How can an antibody grip a surface crowded with arginines? This site, mostly helical, mixes their long, positively charged side chains with a few acids and small hydrophobic patches, so a binder has to reconcile charge with shape. The target was a chromosomal replication initiator DnaA C-terminal domain-containing protein from Sphingobium.

The target sequence was: MVERKQYCRQCEARVTLTEASRCASRFCKVKQDWPVTSARYTSPELLAVVANAELVICRLIFRAADGSSDKVAAIRGSSTARGLCDIRMAIIHEAKRLEYSYHKIARAMNRAHPTVMHGHRISRRLYVDDADFRARCDALSVEAA

The starting antibody Fv was: VH: EVQLVESGGGLIQPGGSLRLSCAASGFTFSRYAMSWVRQAPGKGLEWVSVIKFTGSTYYADSVKGRFTISRDNSKNTLYLQMNSLRAEDTAVYYCARLRYEFGMDVWGQGTTVTVSS VL: DIQLTQSPSFLSASVGDRVTITCRASQGIGFDLAWYQQKPGKAPKLLIYAASKLASGVPSRFSGSGSGTEFTLTISSLQPEDFATYYCLHDGDKSTFGLGTKVEIK

Predicted starting complex, target first:
């Protein structure tokens, strides 16, 4: 996927959003002006920078999406398709198992805090009751560092 | 086969220290929370401490500040450092694997700690 | 912190009897409740997790039910090998055991 370029005064160059994500300056205008809700993210590192989100949670999202930026956007989007809802619940479940707050999960997933809390409650029941959902969660598991 | 083997128990005077070890085999140790549970002679089970795979630790109020749980994932070993021991710490100490949402599904056979003058 | 109250503390029953043990939580814990069996001189054994799920290798005469604050363990037809002490456990950040129920066979 080809990323567009914009001029960044802090980088003193025309850069893509991926290139700007490596800029040390928090005042980088390319990072600040990039449209978060419509952006196609090519990596969990880029998503973490643009959304100001935990990298580990962003890695869960990308793993659930099989690395597809289109599917990452769908997961973070508004579709109520059952398959996407199940994927979202699995991500929420695993992020809570890693002890992330609901606030941090909501930010990474572009979701309201109460929606994440509700999804977590449902996912806990599904994890013990539904072998397919459990297998999805287990495939997302991140080993402790 | 999944196994947990405790060691390091013994007789110690009040105020003394002991370090318990729990050797794990047959599973990916780093992916599980691990817990210590004790049982005084003729008494029930008492949870002591847990270390999550994330490194987070929690303690029973009766041992907080005196006991320290730790793990070495490279050695597949769980530890319990017990300081300022009291007679009421006399018990069989079990280590257990804590499986998220599934409970303590694997237990060791225990090691005995006796705190007596 | 969560407190678990088991009843009865002691139970005497005959082989073939239906046995019911109750665990009450001091506040709602959803389905975060497990049941363990312990025989003298042995480590505890997991019977039931998530209130009602039978652990691997556990006979089907064991069952669990309940949610929220009230939970039961049932042995549908008591066998000689079921003579043991039974514990409930809540598995939160801090874990809590009930005080136990000793089951003796008449």

All the structures and binding effects here were inferred by computation, and none was observed experimentally. Numbering runs sequentially along each chain, with no antibody scheme. Binder residues are marked VH or VL, and unmarked residues belong to the target.

In the starting model, VH CDR-H2 met Arg97, Leu98 and Glu99, while CDR-H3 reached across His93, Arg124 and Tyr127. VL faced the helix from Arg124 to Asp129. A script chose the replacements, making each mutant from the best design so far, the incumbent.

## VH R31N with VL F31L

The first mutant, VH R31N with VL F31L, was predicted to bind far worse than the starting design. VH Arg31 had formed a salt bridge with Glu143, and VL Phe31 had lain against Arg124 and Arg125. The mutant could not be placed reliably on the target. Losing the charge, the flat ring or both may have been responsible.

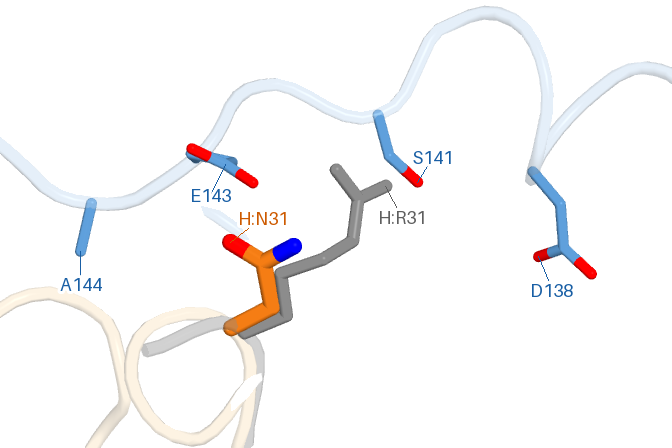
VH R31N is overlaid on the earlier pose near Glu143 and Ala144, with the old side chain gray, the new one orange and target residues blue. Dashes in these pictures mark polar contacts in a single prediction; the text goes by what most predictions agree on, which may be fewer bonds.

## VH S56D with VL F31Y

VH S56D with VL F31Y also scored far below the incumbent. VH Ser56 had hydrogen-bonded to Glu99, so an aspartate there would plausibly set acid against acid. VL Tyr31 added a hydroxyl to the ring that had met Arg124 and Arg125. With no dependable model of the complex, neither replacement could be singled out.

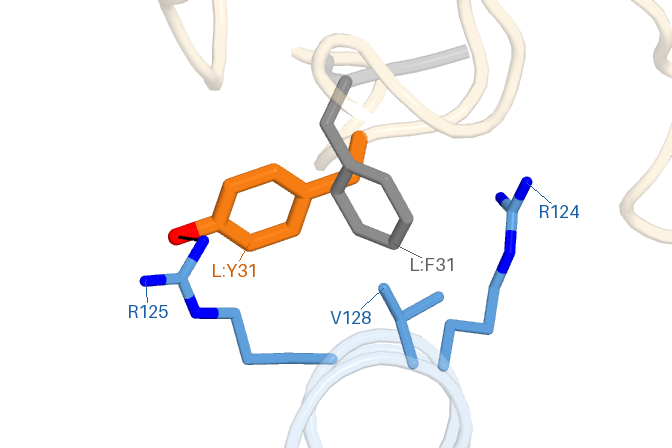
VL F31Y is shown with Arg124, Arg125 and Val128.

## VH R31K with VL K53R

Pairing VH R31K with VL K53R gave a mutant predicted to bind better, and it became the incumbent. VH Lys31 only grazed Arg97 and Glu143, giving up the earlier salt bridge, while VL Arg53 preserved the bridge to Asp129. Arginine's broad guanidinium group may suit that carboxylate, though the two replacements were not separated. The bridge to Glu143 appeared dispensable.

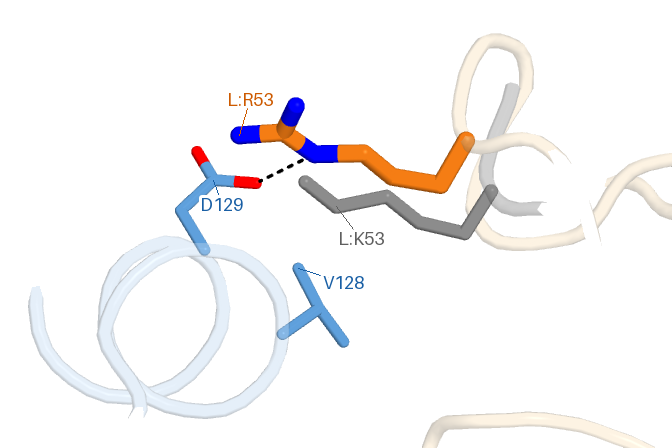
VL K53R appears beside Val128 and Asp129.

## VH K31R/F53L

VH K31R/F53L scored about level with the incumbent and was not kept. The restored VH Arg31 merely brushed Glu143. VH Phe53 had rested on Arg97 and Leu98, whereas the smaller leucine just reached Ala144, and a salt bridge from VH Lys52 to Glu99 disappeared. The contacts did not explain why these losses cost so little.

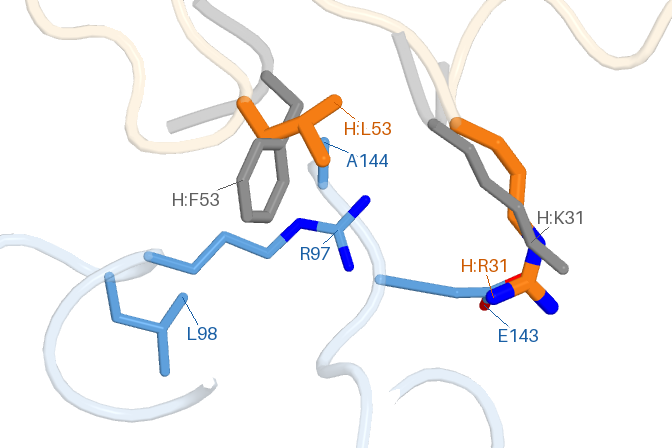
VH K31R/F53L is drawn with Arg97, Leu98, Glu143 and Ala144.

## VH E101D

With VH E101D alone, the antibody was expected to be a much weaker binder. VH Glu101, in CDR-H3, had made a salt bridge with Arg124 and a hydrogen bond with His93 while lying against Arg124 and Tyr127. Aspartate keeps the charge but is one methylene shorter. No reliable pose emerged, but the result suggested that the acid needed its full reach.

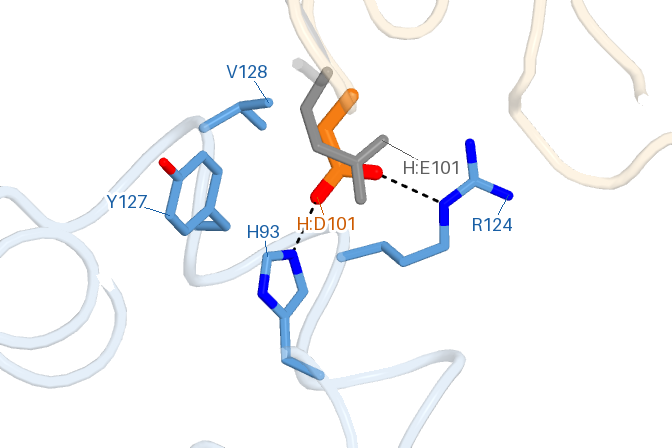
VH E101D is shown among His93, Arg124, Tyr127 and Val128.

## VH E101Y

VH E101Y was predicted to bind worse than the incumbent. The tyrosine hydrogen-bonded to His93 and Arg124 and pressed against both, as well as Tyr127 and Val128, but the salt bridge was gone. Reach without charge thus fared less badly than charge without reach, and glutamate was probably favored because it supplied both.

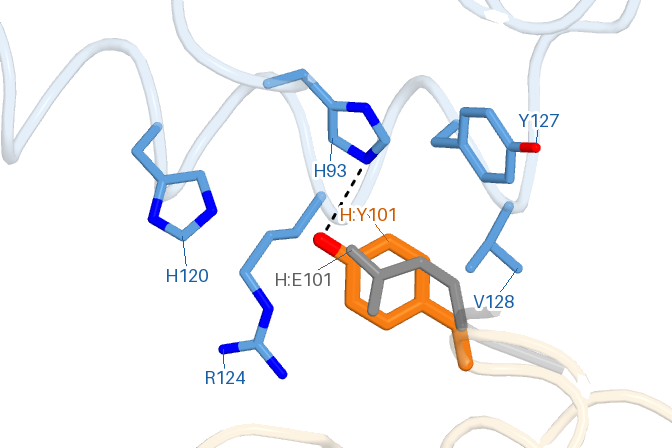
VH E101Y is drawn with His93, Arg124, Tyr127 and Val128.

## VH E101D with VL Y49R

The combination of VH E101D and VL Y49R scored far below the incumbent. It shortened the acid serving His93 and Arg124, and put a positive charge where a framework tyrosine had covered Val128. Its binding geometry was uncertain. Since the aspartate alone had already caused a large drop, little could be learned about VL Arg49.

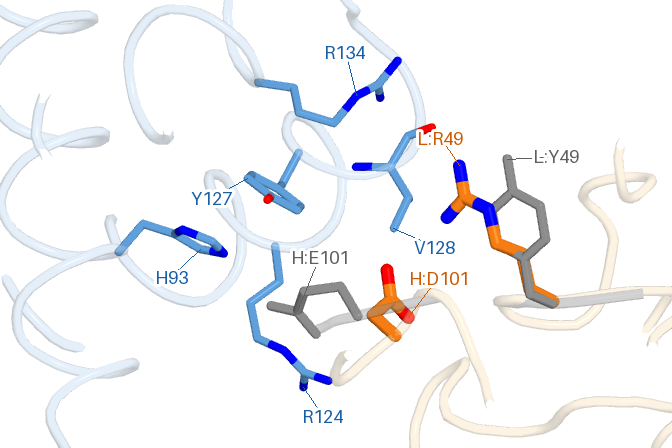
VH E101D and VL Y49R are overlaid on the earlier pose near His93, Arg124, Tyr127 and Val128.

## VL A50Q

VL A50Q was expected to make a stronger binder and was carried forward. In CDR-L2, VL Ala50 had touched only Val128. Glutamine kept that contact and added hydrogen bonds to Arg125 and the backbone of Arg124, while VL Arg53 settled against Arg125. A neutral amide can both donate and accept hydrogen bonds, which probably let it engage this basic helix without repulsion.

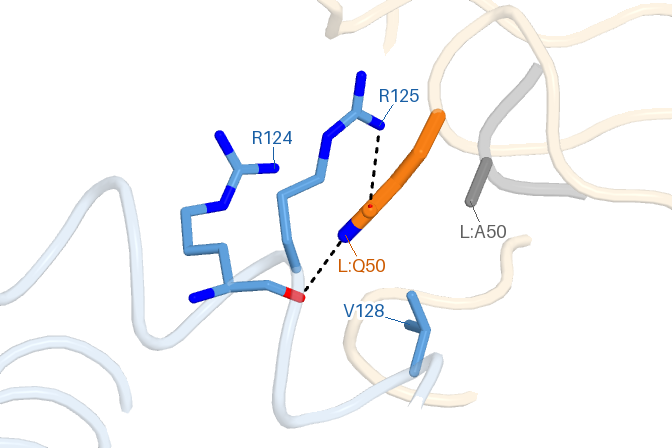
VL A50Q appears with Arg124, Arg125 and Val128.

## VH K52N with VL F31Q

Against the new incumbent, VH K52N with VL F31Q was predicted to bind far worse. VH Lys52 had been in marginal contact with Glu99, and VL Phe31 had leaned on Arg124 and Arg125. The mutant yielded no trustworthy pose. An amide may be a poor substitute for an aromatic face against arginines, but the lost lysine could also have mattered.

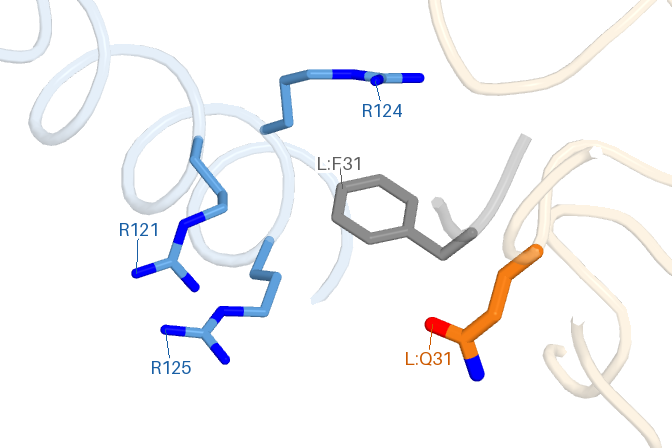
VL F31Q is shown with Arg121, Arg124 and Arg125.

## VH F102Q

The single replacement VH F102Q scored far below the incumbent. VH Phe102 had nestled against Tyr127, Val128 and Arg134, whereas glutamine found no lasting partner. The hydrogen bond from VH Glu101 to His93 also vanished, as did the contact between VH Thr54 and Leu98. The ring probably both covered a hydrophobic patch and steadied the surrounding interface.

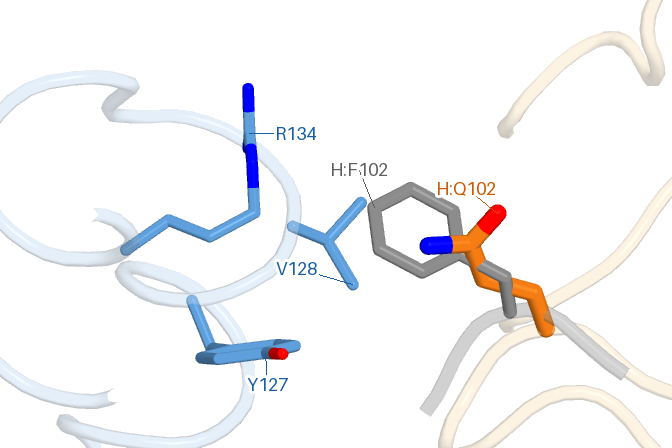
VH F102Q is drawn beside Tyr127, Val128 and Arg134.

## VH F53R

A weaker binder was expected from VH F53R. In the incumbent, VH Phe53 lay against Arg97, Leu98 and Ala144. Arginine gave up that packing and brought its positive charge close to Arg97. Because leucine had been tolerated here, albeit in a double mutant, repulsion seemed a likelier cause than loss of the ring alone.

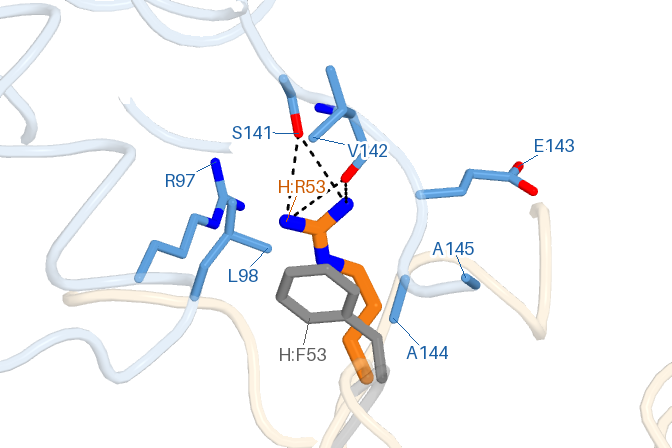
VH F53R appears with Arg97, Leu98 and Ala144.

## VL K94E

VL K94E was predicted to bind far worse than the incumbent. Neither lysine nor glutamate at this CDR-L3 position made a persistent contact with the target. VL Asp93 was no longer close to the like-charged Glu99, which should if anything have helped. The contacts left this result unexplained.

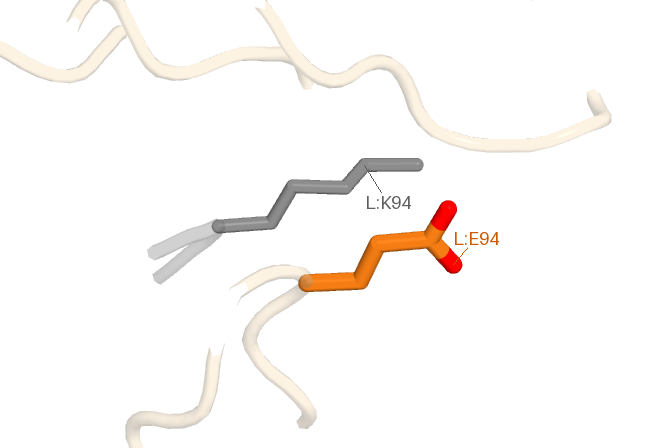
VL K94E is shown with no target residue near enough to draw.

## VH T54Y/Y100H

The double mutant VH T54Y/Y100H scored far below the incumbent. VH Thr54 had touched Leu98 and hydrogen-bonded to Glu99, but the bulkier tyrosine held no regular contact. VH Tyr100 had rested on His93 and Arg97, while histidine only skimmed Glu45. The antibody shifted on the target, and VH Ser56 lost its hydrogen bond to Glu99. Either replacement could have prompted the move.

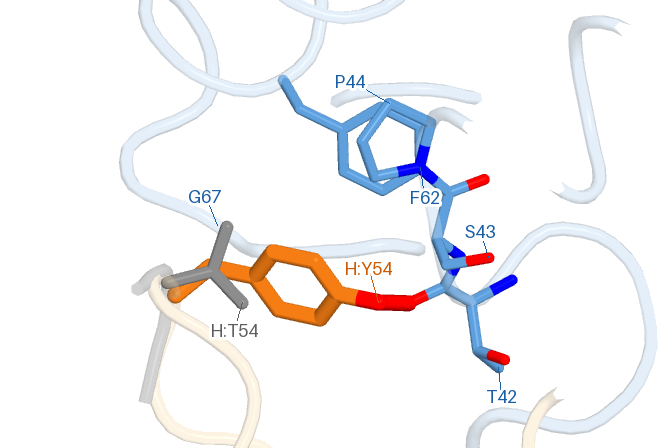
VH T54Y is shown near Thr42, Ser43, Pro44 and Phe62, with the old binder overlaid on the new pose.

## VH Y100W

VH Y100W was expected to give a much weaker binder. The tyrosine had fitted against His93 and Arg97, and with tryptophan no convincing arrangement of the complex was found. The larger indole may not have fitted the same space, so being aromatic was apparently not enough.

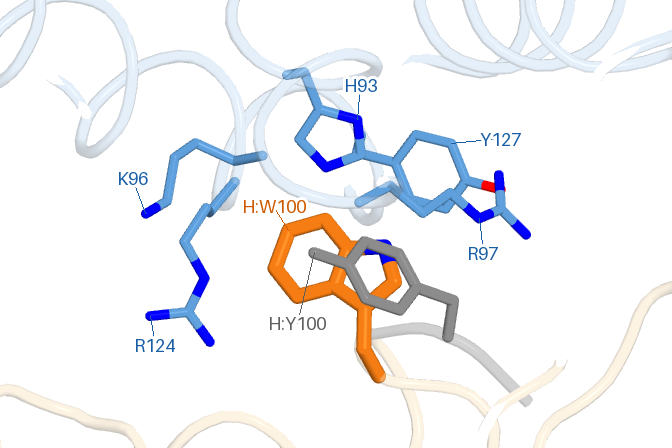
VH Y100W is overlaid on the earlier pose beside His93, Lys96 and Arg97.

## VH K52Y/F53R

For VH K52Y/F53R, predicted binding was far worse. The mutant removed a positive charge near Glu99 along with the ring that met Arg97, Leu98 and Ala144, and its placement was unreliable. The drop exceeded that for VH F53R alone, suggesting that tyrosine at VH position 52 added a penalty in this setting.

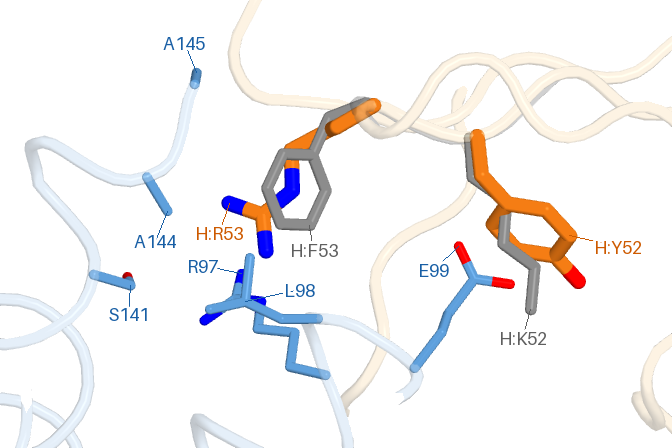
VH K52Y/F53R is overlaid on the earlier pose near Arg97, Leu98, Glu99 and Ala144.

## VL G30D/Y49F

VL G30D/Y49F scored above the incumbent and took its place. VL Gly30 had made no sustained contact, but aspartate reached Arg121 and formed a salt bridge. VL Phe49 stayed against Val128 without the tyrosine hydroxyl, and VL Asp93 no longer sat close to Glu99. The new charge pair was a plausible source of the gain, although neither replacement was tested alone.

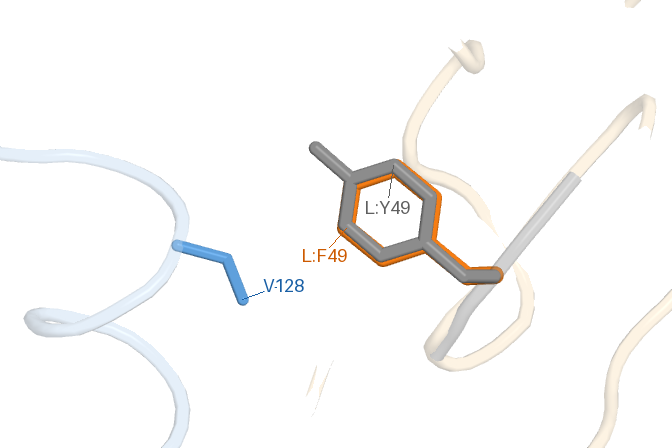
VL Y49F is drawn with Val128.

## VH F53L with VL R53K

VH F53L with VL R53K was predicted to bind about as well as the incumbent, which was retained. VH Leu53 kept contact with Ala144 but lost Arg97 and Leu98. VL Lys53 still bridged to Asp129, remained near the like-charged Arg125 and now touched Val128. Both positions may have been tolerant, or their effects may have cancelled.

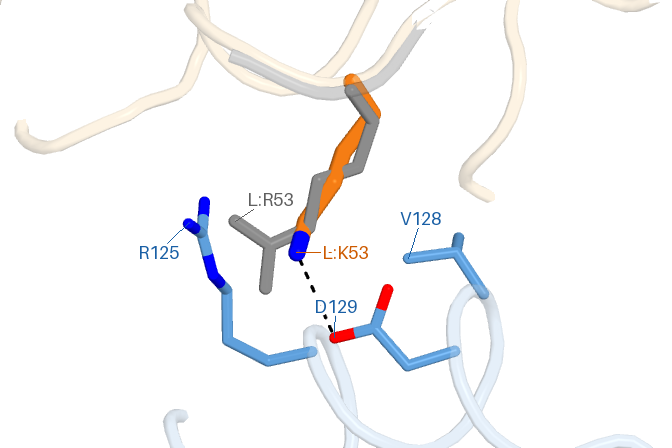
VL R53K appears with Arg125, Val128 and Asp129.

## The resulting design

The best design carried VH R31K and VL G30D/Y49F/A50Q/K53R, and it was predicted to bind far better than the start.

Its sequence was: VH: EVQLVESGGGLIQPGGSLRLSCAASGFTFSKYAMSWVRQAPGKGLEWVSVIKFTGSTYYADSVKGRFTISRDNSKNTLYLQMNSLRAEDTAVYYCARLRYEFGMDVWGQGTTVTVSS VL: DIQLTQSPSFLSASVGDRVTITCRASQGIDFDLAWYQQKPGKAPKLLIFQASRLASGVPSRFSGSGSGTEFTLTISSLQPEDFATYYCLHDGDKSTFGLGTKVEIK

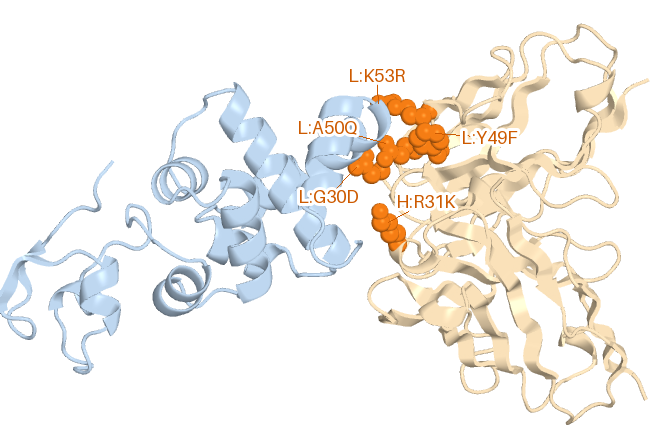
The whole final complex is shown with the target pale blue, the binder pale orange and the side chains that differ from the start as orange spheres.

So what did this target want? At the center, the predictions favored keeping VH Tyr100 against His93 and Arg97, a full-length acid at VH Glu101 for Arg124 and His93, and the hydrophobic ring of VH Phe102 against Tyr127 and Val128. Single replacements supported each of these choices.

In CDR-H2, they favored a hydrophobic side chain at VH position 53, with VH Lys52, Thr54, Ser56 and Tyr58 offering a positive charge and hydroxyls to Glu99. Across the interface, the clearest gain came from the hydrogen-bonding amide of VL Gln50. The favored design also had acids at VL positions 30 and 32 for Arg121 and Arg124, phenylalanines at VL positions 31 and 49 for the arginines and Val128, and a base at VL position 53 for Asp129. The case for those rested on modelled contacts or paired replacements.

The predictions argued against shortening or neutralizing VH Glu101, enlarging VH Tyr100, making VH Phe102 polar or aiming a positive charge at Arg97 from VH position 53. They also disfavored reversing the charge of VL Lys94, a reminder that a residue could matter without touching the target.